The target is the anti-sigma factor antagonist from Actinomycetota.

Target sequence: MSFTTKVHTDDGVVTIRLTGELDSRSAPSLNEIIVEATESTVRRLVLLAEDLTYMSSAGLRCLVFAHQKLGRGVDIVLVGATPEVAETIRLTGFDRSLVMQGATER

Starting antibody Fv, with heavy (HC) and light (LC) chains each numbered sequentially: VH: EVQLVESGAEVKKPGSSVKVSCKASGGTFNFDAISWVRQAPGQGLEWMGRIFPIFGATRYAQKFQGRVTITADESTSTAYMELSSLRSEDTAVYYCARPDDDLDDNALGYWGQGTTVTVSS VL: QSALTQPASVSGSLGQSVTISCTGTSSDVGHRFVVSWYQQHPGKAPNLMIYDTDRPSGVSNRFSGSKSGNTASLTISGLQAEDEADYYCSSQGKDLTLVFGGGTKLTVL

A model of the two together, with the target as the first chain:
Amino acid sequence: MSFTTKVHTDDGVVTIRLTGELDSRSAPSLNEIIVEATESTVRRLVLLAEDLTYMSSAGLRCLVFAHQKLGRGVDIVLVGATPEVAETIRLTGFDRSLVMQGATER
Amino acid sequence: EVQLVESGAEVKKPGSSVKVSCKASGGTFNFDAISWVRQAPGQGLEWMGRIFPIFGATRYAQKFQGRVTITADESTSTAYMELSSLRSEDTAVYYCARPDDDLDDNALGYWGQGTTVTVSS
Amino acid sequence: QSALTQPASVSGSLGQSVTISCTGTSSDVGHRFVVSWYQQHPGKAPNLMIYDTDRPSGVSNRFSGSKSGNTASLTISGLQAEDEADYYCSSQGKDLTLVFGGGTKLTVL
């Protein structure tokens, strides 16, 4: 399954919809998107993950890098992660650096 | 330019502990998992465990649960592996390794030179 | 964290192709089966050759990876003397533990 994103920015809130599999093949492209979308002042980064079917440790490192780049004072919110994706994040301890919202409610 | 440099060879008695260090340079230490892999003479590779240095989160192979402790010091870019209650079958070369750039932590592209640990009575 | 099974040895003649298999257990079914391949010459650290089906930069295009179900395969074409080495597969379980196969000794005849 290919990986695609849709990016929207409004009033310093950057929203990225993640679709497909975030792994070593797709993580570089997401990294470029995050760098580009966060060149301006960012209040919050929102990752919509209801259609994110898989995340590898390479994908997680991309989000860890975003966390470091944005610094304190910018929340990273992960919305609608599947149980598998949420477990991956929990096993690495990164869940303590994200605001995770459970199963999708639209 | 990523390099992993391990501490020197050790000779240990049964029942003691060993602590091997792995100093990383040329990369981003905090974001990359550091794995420890050992190889007994004439034997295959055994993954022992892994740490994500930024969070201190560890995972260990079941075989080594209770005997291995993996730690990291972000300020010196150094990971450590300590193996306790040593036995003769723990005689091996101990490698640290990390993923190739942008790859998963099951794609270990960078390896230390290996640390020989000999356990003999 | 599932066991990986490799043949103990394989052999091939110079210039021919050889394939090394790596088979996971049924406990990996429903989990993404992604296998890395390492080459190890005596006295040296392992060298990553293949991640899943991708070749890292600097690895000869004579090395290729494939998979079907719970079996991954490393194929080495145009065998050369320096290809004589031990080859290991590895995979990561959904609990983020890693396991190596038992290794395969490749002899070039």

All structures and effects on binding described here are computed, not measured.

## Design 1: LC D52→R

Problem: What does reversing a charge in CDR-L2 with LC D52→R do?

Solution: The substitution is computed to be unfavorable. LC D52 rests against target R25 and forms a salt bridge with it. The new arginine cannot be placed reliably, but it probably turns that attraction into repulsion. The start remains the parent sequence, the best design so far.

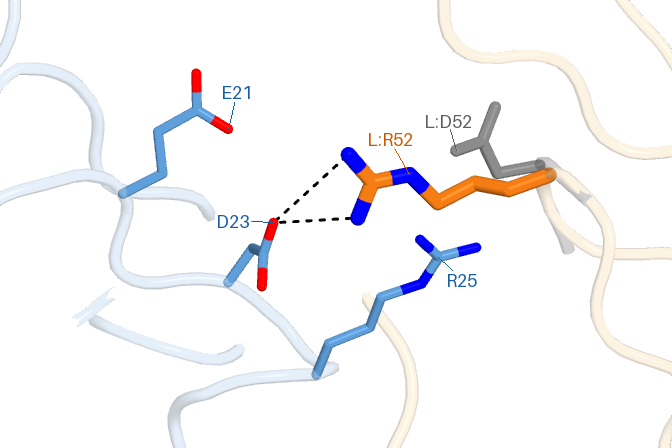
LC D52→R near target E21, D23 and R25, with the old side chain in gray, the new one in orange and target residues in blue. Dashes in these pictures mark polar contacts in a single prediction; the text goes by what most predictions agree on, which may be fewer bonds.

## Design 2: LC unchanged, HC D104→H

Problem: Can histidine replace aspartate in CDR-H3, as in HC D104→H?

Solution: The modelled interface deteriorates sharply. HC D104 hydrogen-bonds to target S56 and the backbone of target A58. The histidine's position is uncertain, though a bulkier, mostly neutral ring is likely a poor substitute for a compact carboxylate here.

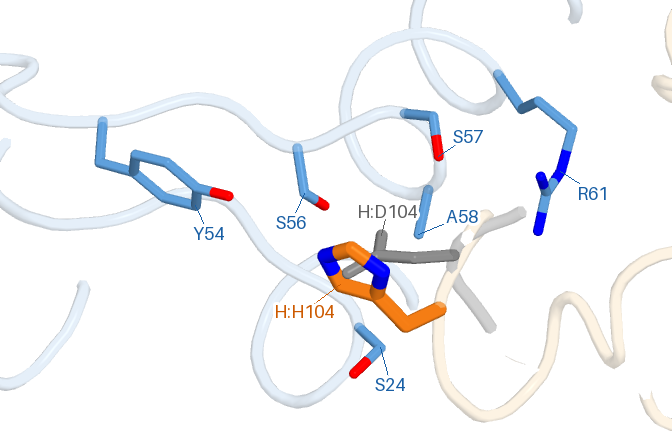
HC D104→H, overlaid on the parent's pose, with target S56, S57, A58 and R61.

## Design 3: HC L103→A/N106→T

Problem: How does CDR-H3 respond to HC L103→A/N106→T?

Solution: The calculation disfavors the pair. HC L103 hydrogen-bonds to target R61 through its backbone, while HC N106 has no lasting target contact. Alanine keeps those backbone atoms, so a change in loop shape may be responsible. However, the variant has no dependable structure, and neither substitution can be singled out.

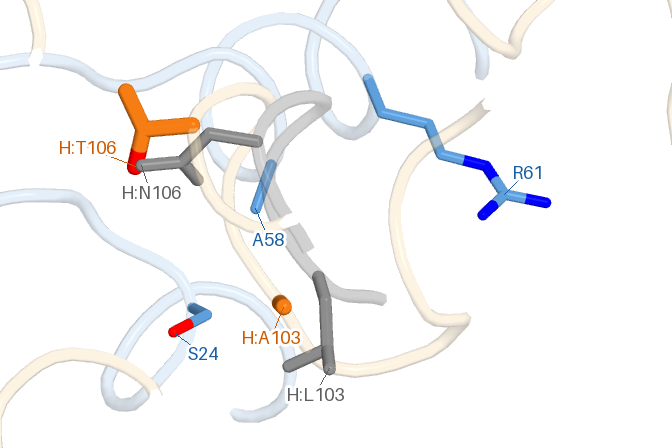
HC L103→A/N106→T with target S24, A58 and R61.

## Design 4: LC L96→V

Problem: What happens when LC L96→V shortens a hydrophobic side chain in CDR-L3?

Solution: Valine is computed to be unfavorable. LC L96 lies against L91 on a target helix. The new contacts are unresolved, but valine may be too short to reach that leucine.

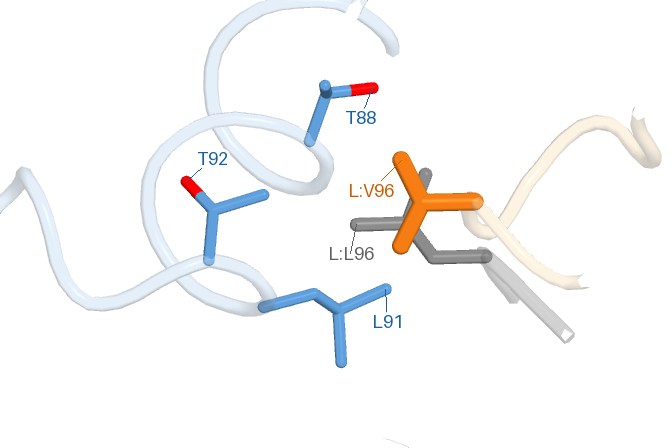
LC L96→V beside target T88, L91 and T92.

## Design 5: LC D52→S

Problem: Does a small, neutral residue suit CDR-L2, as in LC D52→S?

Solution: The modelled interface deteriorates. Although its placement is unclear, serine cannot reproduce the salt bridge to target R25. Together with the arginine result, this suggests that the negative charge itself is useful.

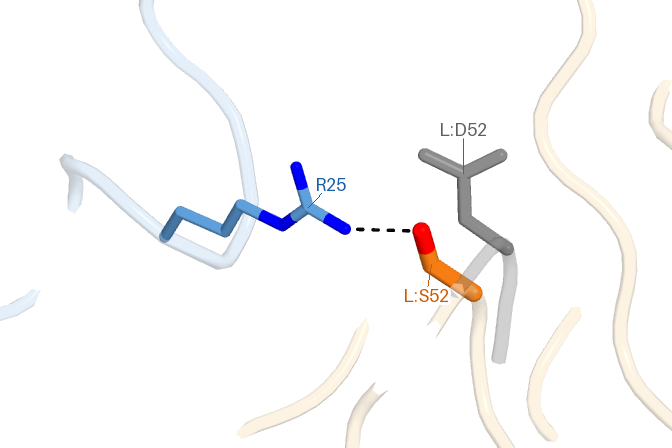
LC D52→S and target R25.

## Design 6: LC D54→S

Problem: What about removing the nearby acid with LC D54→S?

Solution: This substitution is also disfavored by the calculation. LC D54 makes its own salt bridge to target R25. No trustworthy pose emerges for the variant, but the remaining aspartate apparently does not cover the loss.

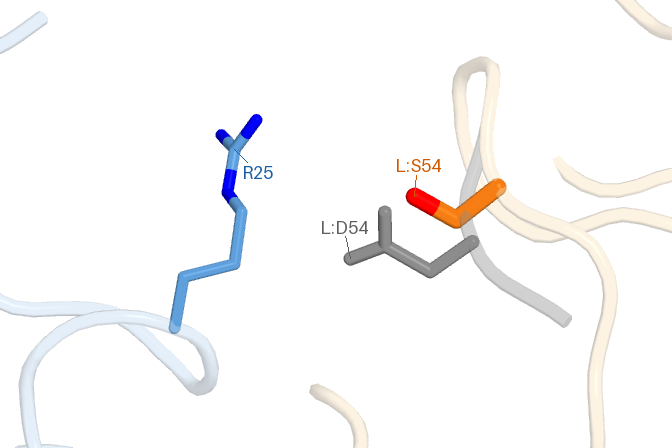
LC D54→S and target R25.

## Design 7: HC D32→Y

Problem: How does exchanging an acid for an aromatic ring in CDR-H1, HC D32→Y, turn out?

Solution: The modelled interface improves greatly, and this design becomes the parent sequence. The aspartate forms a salt bridge with target R61, whereas tyrosine packs against it. Arginine's flat guanidinium group and long stem suit an aromatic partner, which may also cost less to remove from water than a carboxylate.

Elsewhere, HC D104 gains a hydrogen bond to the backbone of target S57, and HC D105 trades a hydrogen bond with that serine for packing. LC Y51 eases away from target S24.

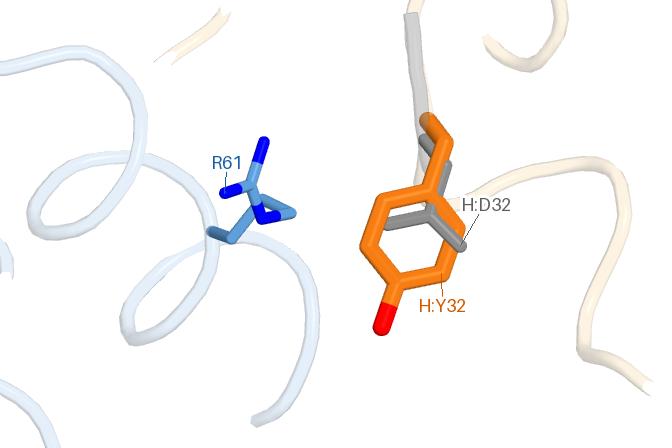
HC D32→Y beside target R61.

## Design 8: HC I54→Q

Problem: What does a polar side chain in CDR-H2, HC I54→Q, change?

Solution: The computed outcome is about the same, so the parent sequence keeps isoleucine. A nonpolar contact with target V64 gives way to a hydrogen bond with target Q68, plausibly an even trade.

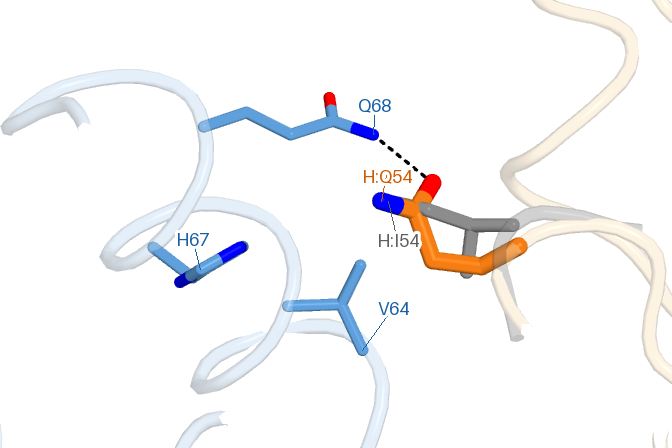
HC I54→Q with target V64, H67 and Q68.

## Design 9: HC F31→I/LC D28→E

Problem: What comes of changing both CDR-H1 and CDR-L1 with HC F31→I/LC D28→E?

Solution: The pair is favored by the calculation, and both substitutions enter the parent sequence. HC F31 covers target V64, F65 and Q68, while isoleucine sits against R61 and V64 on the same helix. HC N30 gains a hydrogen bond to target Q68, and HC F55 loses contact with target T92.

Neither LC D28 nor LC E28 touches the target consistently. That makes the HC change the more obvious candidate, but their contributions cannot be separated.

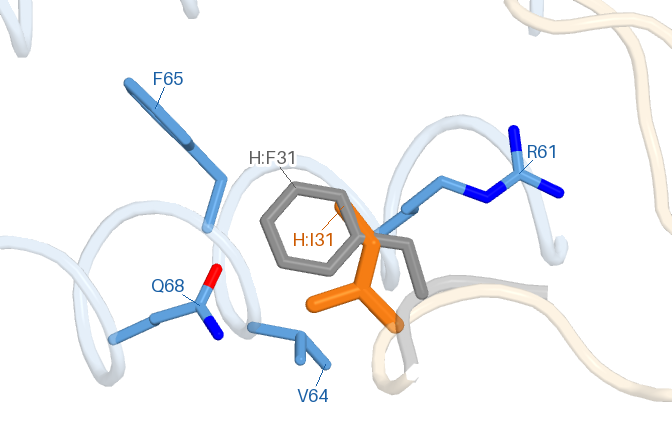
HC F31→I with target R61, V64, F65 and Q68.

## Design 10: HC D104→N

Problem: Can an amide stand in for the acid in CDR-H3, as in HC D104→N?

Solution: Asparagine is computed to be strongly unfavorable. HC D104 hydrogen-bonds to target S56 and S57 and to the backbone of S57 and A58. Asparagine keeps only the S56 bond, and a new contact between LC L96 and target T88 does not compensate. This cluster of donors seems to need a charged group whose oxygens can both accept hydrogen bonds, which also fits the histidine result.

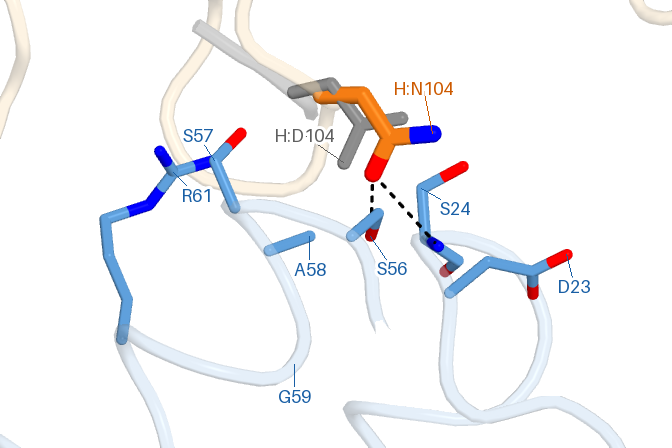
HC D104→N among target S56, S57, A58 and G59.

## Design 11: HC F52→L

Problem: What follows when HC F52→L removes a ring from CDR-H2?

Solution: The modelled interface improves, and leucine joins the parent sequence. Phenylalanine packs against target T92, which leucine only grazes, while HC I31 picks up contact with target Q68. The smaller residue may let the neighboring loop settle, but the contacts do not clearly explain the gain.

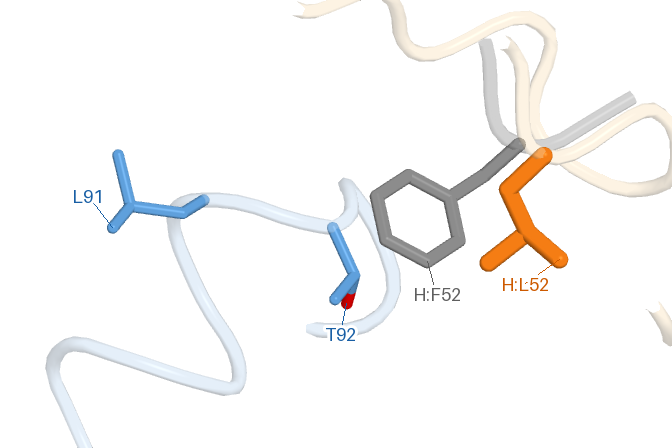
HC F52→L near target L91 and T92.

## Design 12: HC Y32→D/LC R32→H

Problem: How does HC Y32→D/LC R32→H, restoring the CDR-H1 acid and placing histidine in CDR-L1, compare?

Solution: The calculation disfavors the combination. HC D32 regains its salt bridge to target R61, but that arginine loses its packing with HC I31, its hydrogen bond to the HC D101 backbone and its salt bridge with HC D105. It also ends up near the like-charged HC R98.

LC H32 still lies against target Y54, but replaces the salt bridge to target E21 with a hydrogen bond. Added packing of HC L52 on target T92 and LC Y51 on target S24 is not enough to offset the changes. Either substitution could be responsible.

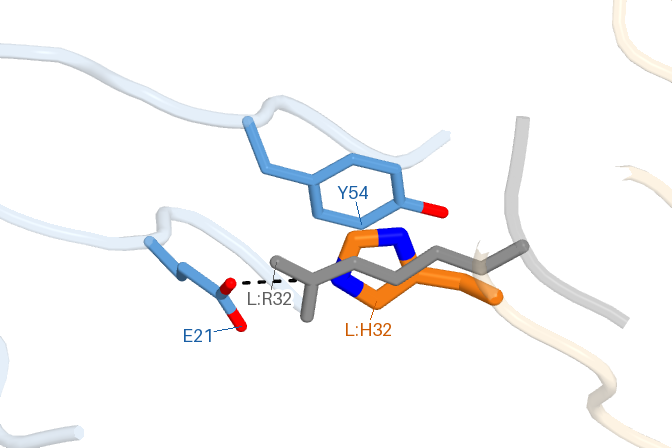
LC R32→H with target E21 and Y54.

## Design 13: HC Y32→E

Problem: How does a longer acid fare on its own, with HC Y32→E?

Solution: Glutamate is computed to be unfavorable. It forms a salt bridge with target R61 in place of the ring's packing, while HC D101 loses its backbone hydrogen bond to that arginine and HC I31 leaves target Q68. Tyrosine appears to support the surrounding contacts better than either acid.

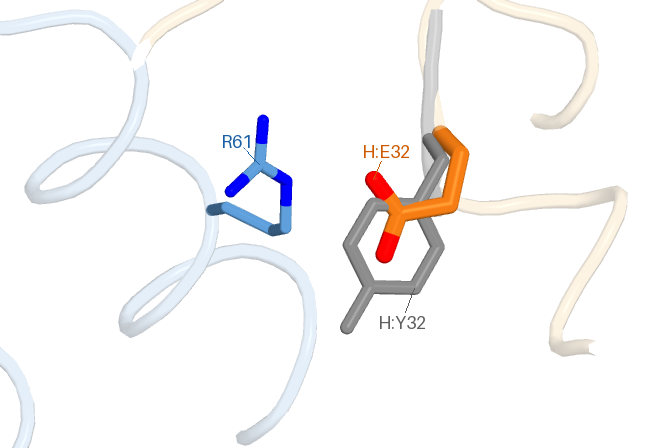
HC Y32→E beside target R61.

## Design 14: HC F55→Y/LC Y51→F

Problem: What if HC F55→Y/LC Y51→F adds a hydroxyl in CDR-H2 and removes one from the LC framework?

Solution: The modelled interface is about as good as before, and the parent sequence stands. HC Y55 keeps the ring's contacts with target V64, H67, G93 and F94 and adds a hydrogen bond to H67. LC F51, like the tyrosine, only brushes target S24. HC D104 loses its hydrogen bonds to target S57, perhaps cancelling any gain.

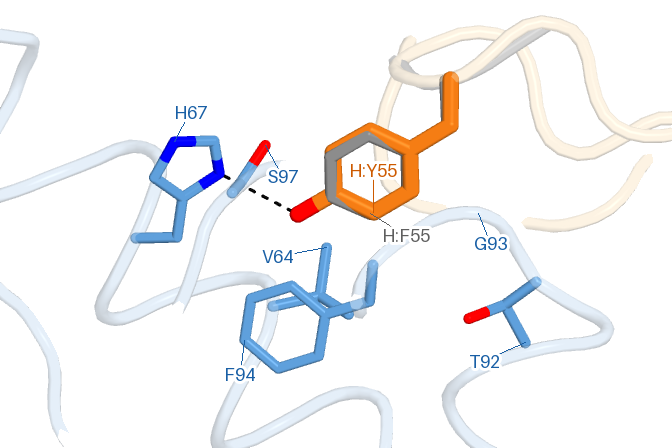
HC F55→Y with target V64, H67, G93 and F94.

## Design 15: HC A57→S

Problem: Does adding a hydroxyl in CDR-H2 through HC A57→S matter?

Solution: The substitution is computed to be roughly neutral and is not carried forward. Serine keeps alanine's contact with target T92 and adds a hydrogen bond to its backbone. That bond may only repay the cost of taking the hydroxyl out of water.

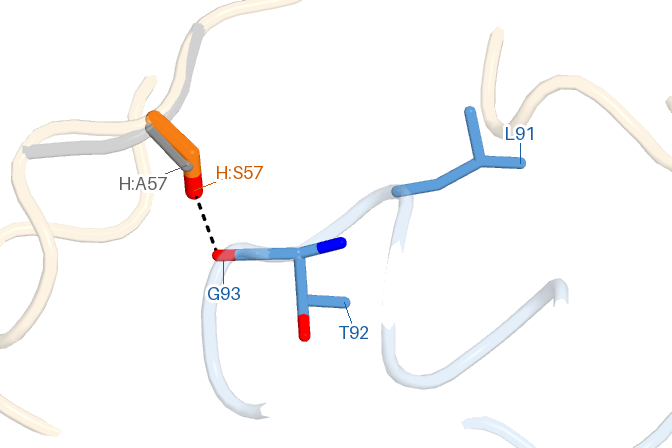
HC A57→S near target L91, T92 and G93.

## Design 16: HC F55→P

Problem: What does proline do in CDR-H2, with HC F55→P?

Solution: The modelled interface deteriorates. Phenylalanine spans target V64, H67, G93 and F94, whereas proline reaches only G93. HC L52 gains contact with target T92, and HC I54 takes over from HC I31 against target Q68. Losing the broad ring is the likely cause, though proline may also constrain the loop.

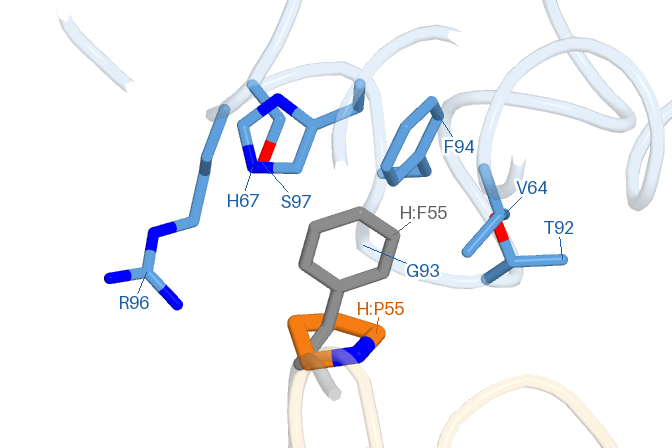
HC F55→P with target V64, H67, G93 and F94.

## The overall result

Design 11 is the best of the series and is computed to be far more favorable than the start. It carries HC F31→I/D32→Y/F52→L and LC D28→E.

Final sequence: VH: EVQLVESGAEVKKPGSSVKVSCKASGGTFNIYAISWVRQAPGQGLEWMGRILPIFGATRYAQKFQGRVTITADESTSTAYMELSSLRSEDTAVYYCARPDDDLDDNALGYWGQGTTVTVSS VL: QSALTQPASVSGSLGQSVTISCTGTSSEVGHRFVVSWYQQHPGKAPNLMIYDTDRPSGVSNRFSGSKSGNTASLTISGLQAEDEADYYCSSQGKDLTLVFGGGTKLTVL

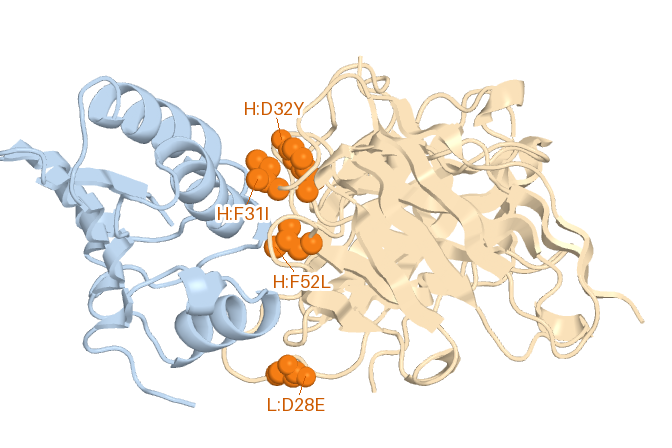
The final complex, with the target in pale blue, the binder in pale orange and side chains that differ from the start as orange spheres.

The predictions favor a binder that surrounds target R61, with tyrosine at HC 32 and isoleucine at HC 31 packing against it while CDR-H3 supplies backbone hydrogen bonds and a salt bridge from HC D105. They strongly favor aspartate at HC 104, facing target S56 to A58.

On the less polar surface, they favor an aromatic ring at HC 55, leucine over phenylalanine at HC 52, and leucine at LC 96 to reach target L91. LC R32 pairs with target E21. Aspartates are preferred at LC 52 and 54 near target R25, although only LC D54 keeps its salt bridge in the final model.

The substitutions to avoid, by these calculations, are an acid at HC 32, loss of the charge at HC 104, LC 52 or LC 54, and smaller side chains at HC 55 or LC 96. Extra hydrogen bonds from CDR-H2 bring no clear predicted gain.